A tyrosine sat at one edge of the binding site, in a loop next to a proline and across from a helix bearing methionines, glutamates and an asparagine. The target was bacterial translation initiation factor IF-3, and the binder was a nanobody. All structures and effects on binding described here were computed, not measured.

Target sequence: MQKKKQKQTQVKEMKFRPGTDQGDYEIKLRNLVRFLENGDKAKVTLRFRGREMAHQELGMEMMNRIESDLAELSQVEQYPKTEGRQMTMVLAPIGKKK

Starting nanobody: QVQLQESGGGLEQPGGSLRLSCATSGVISNLSQMGWYRQAPGKQRELVATFFRGRSPIYADFVEGRFTISRDNAKNTVYLQMNGLRPEDTAVYYCHAIDNSKSRLGLELYWGQGTQVTVSS

The predicted pose of the binder on its target:
């Protein structure tokens, strides 16, 4: 629970897979909401396994969904980028800390 | 019904250029992605370039500044200017779009039939 109490924004990571089911998605989404509402940046990491590498479009679908579901709380700081077997997007909180 | 149609592929020499076009027939209500993927024989389909949420374009690392994606929003048409072509760019290039207007029912995904780009070695 103890975070740095300075004014610095932390980056909190949440990992997904292209095949994340609805229940797991909702749990992870609530955590992303909490990160953003606390003023932290949310790093969304999508890891491809095995045959999933043949379907990178599914990763982009998930990133589109996540961004859309968080659009009222965030702005895209880093657009989705594939690095090896991972796709990463960074969301910053909207309005910055007041 | 939304349909995507690619054009502009062909045979080119290394260092040459091609311009691909993707025309949309129909209406995409909430376009969340539109761009290009490619698939070479025996290889996995991979992202080339796309507009994410109507914003700045995203390029795969292998593009290395050689390709430029652009669009005409009035026509829902996306272009891929391919310069500095290399033999490893040989692939079928697919136009891809995502409509997020039905997010409660899932995203709607559209693919074109593809256009062949061949760069002689």
């Amino acid at each position: 629970m103890q975070k740095k109490k300075q004014k610095q924004t932390q980056v909190k990571e949440m990992k997904f897979r292209p095949g994340t089911d609805q229940g797991d998605y909702e749990i992870k989404l609530r955590n992303l909401v909490r990160f953003l509402e606390n003023g932290d940046k949310a790093k969304v990491t999508l890891r491809f396994r095995g045959r999933e590498m043949a379907h990178q479009e599914l990763g982009m679908e998930m990133m589109n969904r996540i961004e859309s579901d968080l659009a009222e709380l965030s702005q895209v700081e880093q657009y989705p980028k594939t690095e090896g077997r991972q796709m990463t997007m960074v969301l910053a909180p909207i309005g910055k800390k007041k | 019904q939304v349909q995507l149609q690619e054009s502009g592929g062909g045979l080119e020499q290394p260092g040459g250029s091609l311009r691909l076009s993707c025309a949309t027939s129909g209406v995409i209500s909430n376009l969340s992605q539109m761009g290009w993927y490619r698939q070479a024989p025996g290889k996995q389909r991979e992202l080339v370039a796309t507009f994410f949420r109507g914003r700045s374009p995203i390029y795969a690392d292998f593009v290395e500044g050689r390709f430029t994606i652009s669009r005409d929003n009035a026509k829902n048409t996306v272009y891929l200017q391919m310069n500095g072509l290399r033999p490893e760019d040989t692939a079928v290039y697919y136009c891809h779009a995502i409509d997020n207007s039905k997010s409660r029912l899932g995203l709607e995904l559209y693919w074109g039939q593809g256009t062949q780009v061949t760069v002689s070695s």

Numbering runs sequentially along each chain, not by an antibody scheme, and all swaps were in the binder. At the start, its CDR2 lay against the target's Tyr79, Pro80 and neighbouring helix, while CDR3 and the framework covered the target's Glu57 and Glu61.

## Mutant 1: Q33N+R53S+L109H

In the binder, Gln33 (CDR1) rested on the target's Met60, Arg53 (CDR2) formed a salt bridge with Glu67 and touched Ser68, and Leu109 (CDR3) lay against Glu61. As a result of the three swaps, predicted affinity increased, and all were carried forward.

Asn33 hydrogen-bonded to the target's Asn64 and Ser53 to Glu67, while His109 touched Glu57 and hydrogen-bonded to Glu61. Compact polar groups probably suited this polar helix face, though no single swap could be credited.

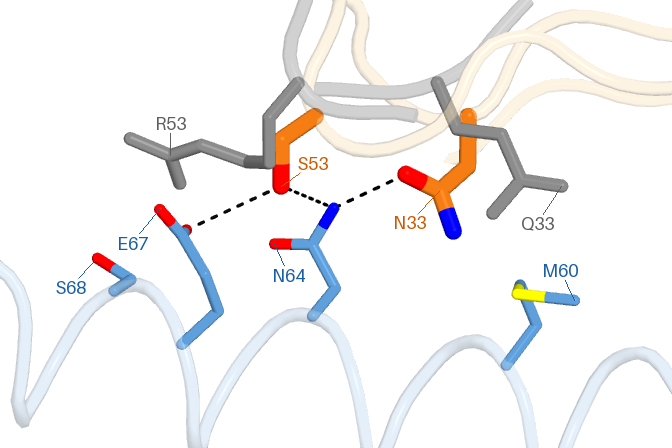
R53S and Q33N near the target's Met60, Asn64, Glu67 and Ser68, with old side chains gray, new ones orange and target residues blue. Dashes in these pictures mark polar contacts in a single prediction; the text follows the consensus of the predictions, so the two can differ.

## Mutant 2: N33G+F52D+S56N

The binder's Asn33 held the target's Asn64. In CDR2, Phe52 nestled among the target's Met60, Met63, Asn64, Glu67, Tyr79, Pro80 and Met89, and Ser56 hydrogen-bonded to Tyr79. In this mutant, predicted recognition of the target was far poorer than in the best design so far.

No reliable binding position emerged. Aspartate would bring a negative charge into a largely greasy pocket beside Glu67, and glycine has no side chain to offer Asn64.

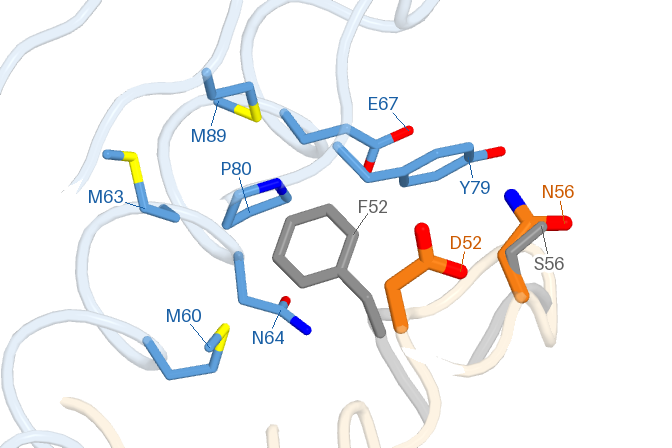
F52D and S56N, with the mutant laid onto the earlier design's pose, near the target's Met60, Glu67 and Tyr79.

## Mutant 3: N33G+F52Y

These swaps again replaced the binder's Asn33, partner of the target's Asn64, and Phe52, which occupied the methionine-lined pocket. With N33G+F52Y, the modelled affinity of the binder for the target fell steeply.

The complex could not be modelled with confidence, even with an aromatic ring retained. The lost hydrogen bond, the added hydroxyl or both may have been responsible.

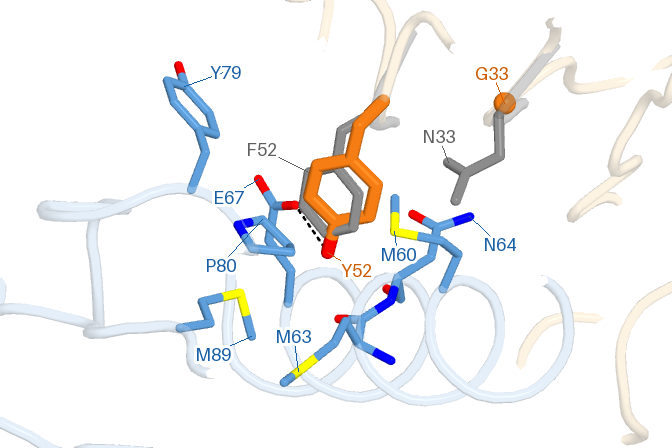
F52Y and N33G near the target's Met60, Met63, Asn64 and Tyr79.

## Mutant 4: F52Y+H96N

The binder's Phe52 reached the target's Met60 and Met89 in the pocket, and His96 (CDR3) lay against Glu57. Benchmarked against the best design so far, the mutant ranked lower for predicted binding.

Tyr52 hydrogen-bonded to the target's Glu67 and the backbone of Met63, but lost Met60 and Met89. Asn96 only grazed Glu57. The new polar bonds apparently did not repay the lost packing. The milder decline than in mutant 3 hinted that keeping the binder's Asn33 helped.

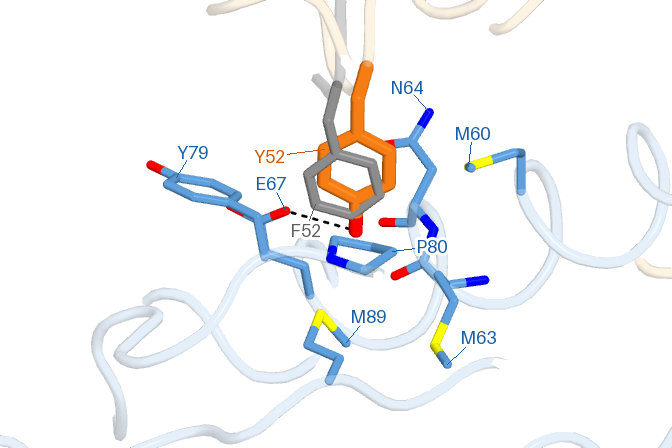
F52Y among the target's Met60, Met63, Glu67 and Met89.

## Mutant 5: T50Y+I58E+H109Y

In the binder's CDR2, Thr50 brushed the target's Met60, and Ile58 touched Met60, Tyr79 and Pro80. The binder's His109 hydrogen-bonded to Glu61. Computed binding with these swaps worsened greatly.

The model gave no dependable placement. A charge against a nonpolar patch, or crowding by either tyrosine, could have been the cause.

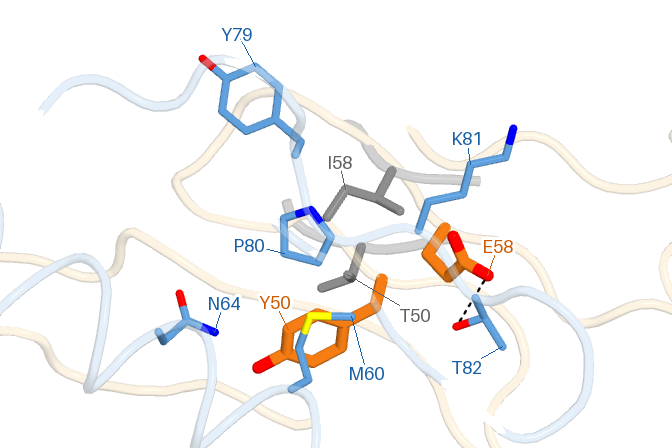
I58E and T50Y near the target's Met60, Tyr79 and Pro80.

## Mutant 6: S32N+N100K

The binder's Ser32 (CDR1) hydrogen-bonded to the target's Asn64, which Asn100 (CDR3) only skimmed. Next to the best design so far, this mutant was predicted to bind better, and both swaps were kept.

Neither new side chain held a lasting contact, although the binder's His109 now reached the target's Leu58. The contacts did not readily explain the gain.

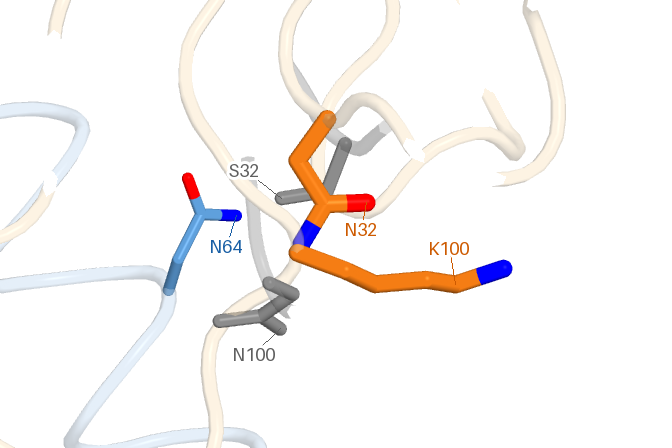
S32N and N100K near the target's Asn64.

## Mutant 7: R55L+S103A

The binder's Arg55 (CDR2) formed a salt bridge with the target's Glu67, while Ser103 (CDR3) made no regular contact. As a result of R55L+S103A, predicted affinity decreased sharply.

Neither replacement engaged the target, and contacts with its His55, Gln56 and Arg65 disappeared elsewhere. Leucine cannot pair with a carboxylate, so the missing salt bridge was the likelier cause.

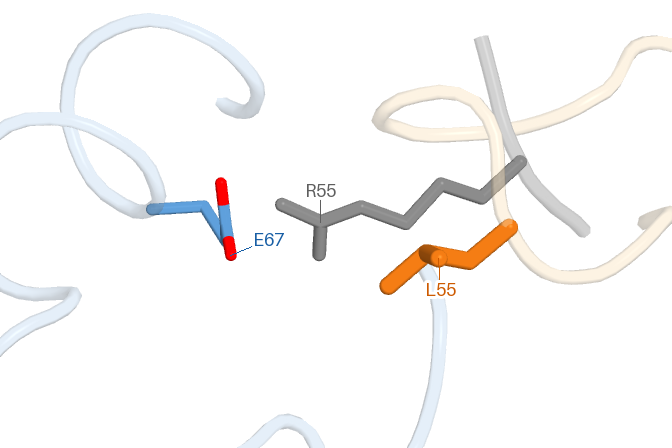
R55L near the target's Glu67.

## Mutant 8: N33F+F52L

The binder's Asn33 hydrogen-bonded to the target's Asn64, and Phe52 filled the adjacent pocket. In the N33F+F52L mutant, modelled recognition was much poorer than in the best design so far.

No convincing complex was found. Phenylalanine at 33 could not make the hydrogen bond, and leucine at 52 probably underfilled the pocket.

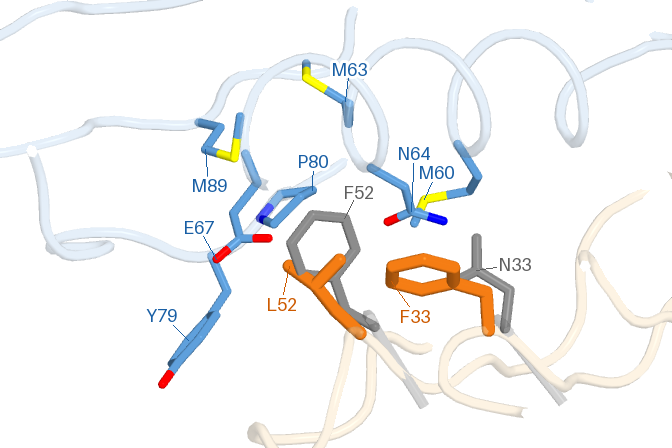
F52L and N33F near the target's Met60, Asn64, Tyr79 and Met89.

## Mutant 9: M34L+D99I

Neither Met34 (CDR1) nor Asp99 (CDR3) of the binder touched the target consistently. With M34L+D99I, expected affinity rose, and both swaps were carried forward.

The new residues also stayed clear of the target. Elsewhere, the binder's Asn32 met the target's Asn64, Ile98 met Met60, and Leu47 made a backbone hydrogen bond to Gln56, while contacts with His55, Leu58 and Arg65 lapsed. The effect was presumably indirect, perhaps through loop shape or one less negative charge near an acidic helix.

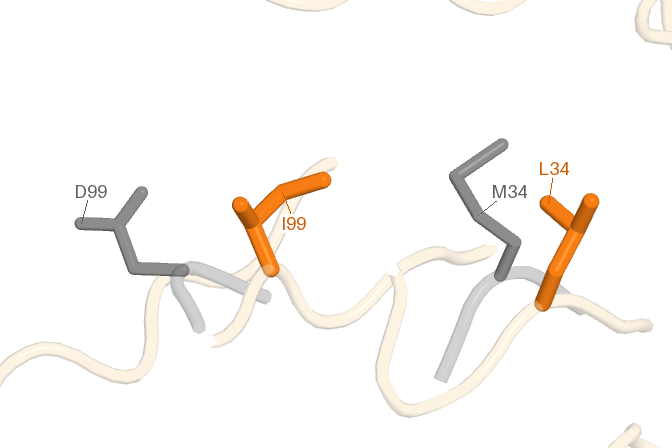
M34L and D99I, with no target residue close enough to be drawn.

## Mutant 10: N32K+F52L

The binder's Asn32 rested on the target's Asn64, and Phe52 sat between the helix and Tyr79. Benchmarked against the best design so far, this mutant ranked far lower for computed binding.

Its position on the target was uncertain. Sharing F52L with mutant 8 cast suspicion on the loss of the ring, though Lys32 may have contributed.

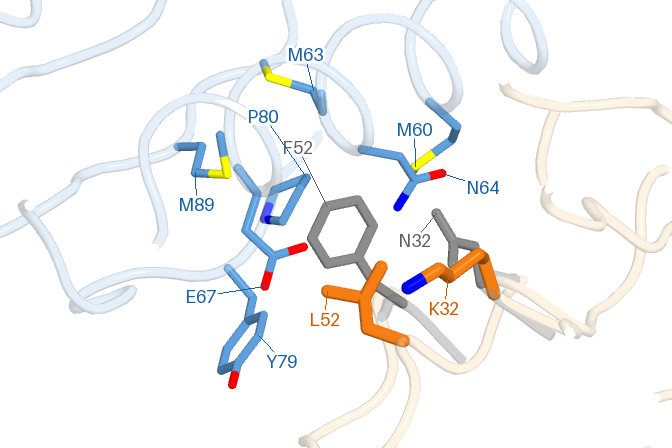
F52L and N32K, with the mutant laid onto the earlier design's pose, near the target's Met60, Asn64 and Tyr79.

## Mutant 11: F52L+I98F

The binder's Phe52 touched the target's Met60, Met63 and Met89, among others, and Ile98 (CDR3) lay across Met60 and Glu61. Predicted binding with this pair worsened markedly.

Leu52 kept the target's Asn64, Tyr79 and Pro80 but lost the methionines and Glu67, supporting the idea that leucine was too small. Phe98 moved from Met60 toward Asn64, and the binder's Asn33 lost its hydrogen bond there, so either swap could have hurt.

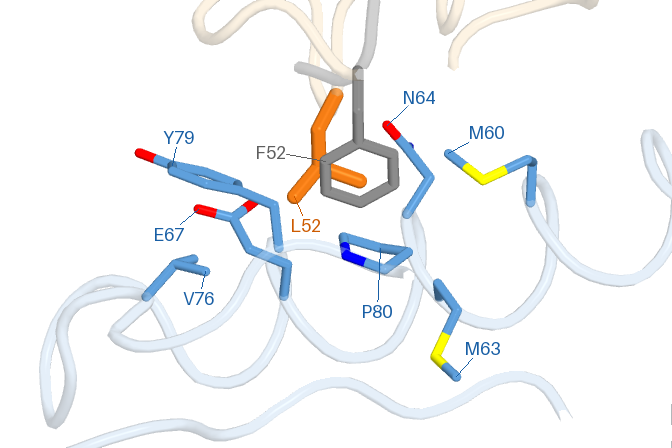
F52L near the target's Met60, Met63, Asn64, Tyr79 and Pro80.

## Mutant 12: F52V+L107N

The binder's Phe52 occupied the pocket, and Leu107 (CDR3) leaned on the target's Glu61. Next to the best design so far, the mutant was predicted to bind far worse.

The binder could not be placed reliably. Valine would fill even less of the pocket than leucine, and the cost of L107N could not be separated out.

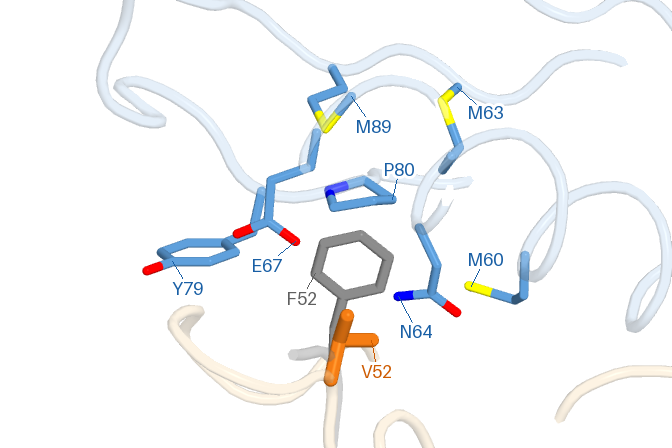
F52V, with the mutant laid onto the earlier design's pose, near the target's Met60, Met63, Tyr79 and Met89.

## Mutant 13: T50P+S56R+L105P

The binder's Thr50 touched the target's Met60 and Ser56 touched Tyr79, while Leu105 (CDR3) had no stable partner. As a result of these swaps, modelled affinity decreased drastically.

No trustworthy arrangement was obtained. Proline restricts the backbone and lacks an amide hydrogen, so it may have distorted the strand leading to the binder's Phe52, or CDR3. Arginine may also have been too bulky beside the target's Tyr79.

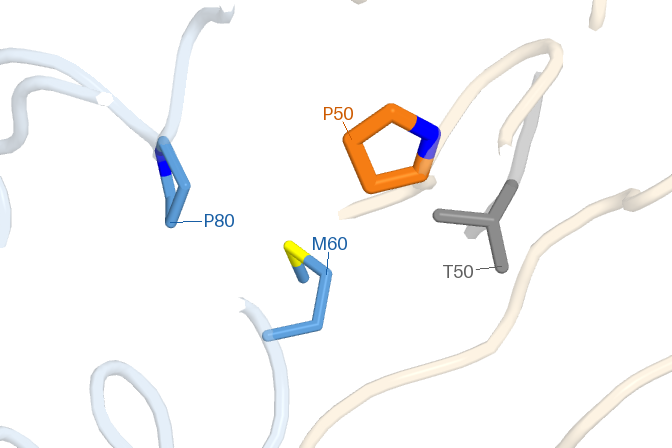
T50P near the target's Met60 and Pro80.

## Mutant 14: G54M+I58V

In the binder's CDR2, Gly54 had no persistent contact, and Ile58 touched the target's Met60 and Pro80. In this mutant, predicted recognition was improved over the best design so far, and both swaps were kept.

Met54 stayed off the target, and Val58 retained only Pro80. The model showed the binder's Arg55 salt-bridged to the target's Glu67 and Leu107 reaching Asn64, which Asn32 no longer touched. CDR2 may have settled more favorably, through either swap.

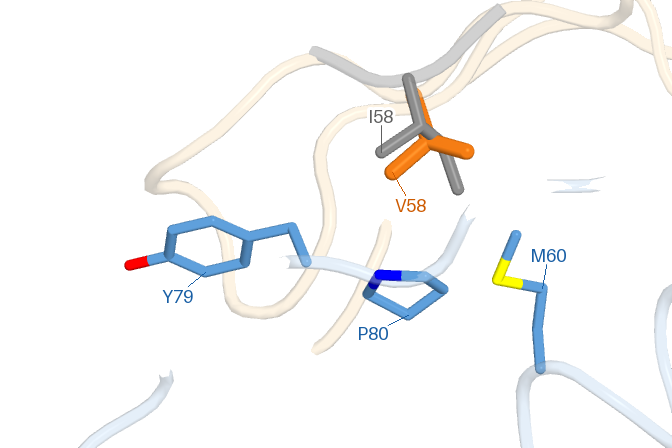
I58V near the target's Met60, Tyr79 and Pro80.

## Mutant 15: V58I+H96Y

The binder's Val58 rested on the target's Pro80, and His96 on Glu57. With V58I+H96Y, computed affinity fell a long way.

Ile58 touched the target's Met60 and Tyr79, and Tyr96 stayed on Glu57. However, the binder's framework lost the salt bridge from Arg45 to Glu57 and the contacts of Tyr37 and Leu47 with Gln56. Since earlier designs had accommodated Ile58, the bulkier Tyr96 was the stronger suspect.

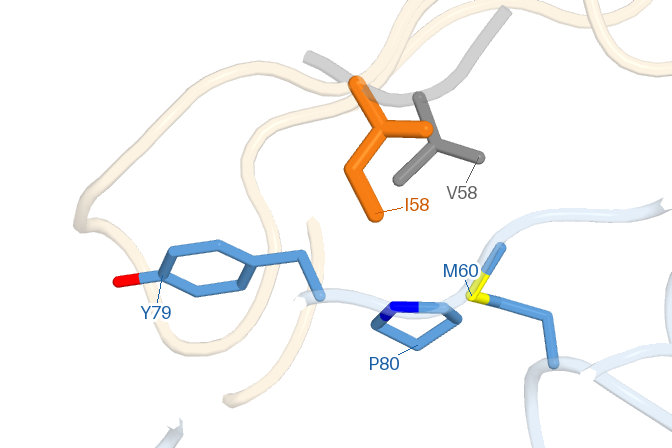
V58I near the target's Met60, Tyr79 and Pro80.

## Mutant 16: S29D+P57A+E108D

The binder's Ser29 (CDR1), Pro57 (CDR2) and Glu108 (CDR3) all lacked regular contact with the target. Benchmarked against the best design so far, the mutant ranked about equally for predicted binding and was not adopted.

The replacements made no steady contacts either, which probably explained the tolerance. The binder's Phe52 lost touch with the target's Glu67, and Leu107 with Asn64, at no evident cost.

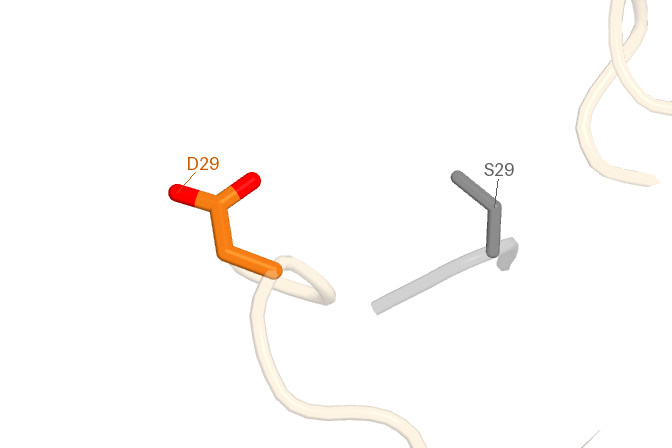
S29D, with the old binder laid onto the new pose and no target residue close enough to be drawn.

## The resulting design

Mutant 14 was the best overall, carrying S32N+Q33N+M34L+R53S+G54M+I58V+D99I+N100K+L109H. It had a confidently modelled interface and was predicted to bind far better than the starting nanobody.

Final sequence: QVQLQESGGGLEQPGGSLRLSCATSGVISNLNNLGWYRQAPGKQRELVATFFSMRSPVYADFVEGRFTISRDNAKNTVYLQMNGLRPEDTAVYYCHAIIKSKSRLGLEHYWGQGTQVTVSS

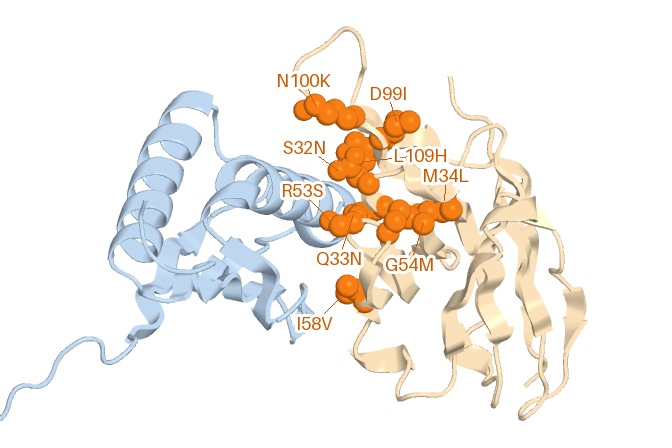
The whole final complex, with the target pale blue, the binder pale orange and side chains that differ from the start as orange spheres.

## What the target wanted

The predictions favored phenylalanine at binder position 52, filling the pocket formed by the target's Met60, Met63, Tyr79, Pro80 and Met89. Around it, they favored modestly sized binder side chains: Thr50 and Ile98 on the target's Met60, Ser56 on Tyr79 and Val58 on Pro80.

Along the target's helix, the models favored polar partners: the binder's Asn33 for Asn64, Ser53 and a positively charged Arg55 for Glu67, and His109 for Glu61. The target's Glu57 was met by the binder's His96 and by framework residues Arg45, Tyr37 and Trp111, with Tyr37 and Leu47 also holding Gln56.

The predictions argued most consistently against replacing the binder's Phe52, whether with a smaller, charged or hydroxyl-bearing residue. They also disfavored mutants that removed Asn33 or Arg55, changed His96, put proline or tyrosine at 50, or put an acid at 58. Because swaps always came in groups, each of these preferences remained an inference.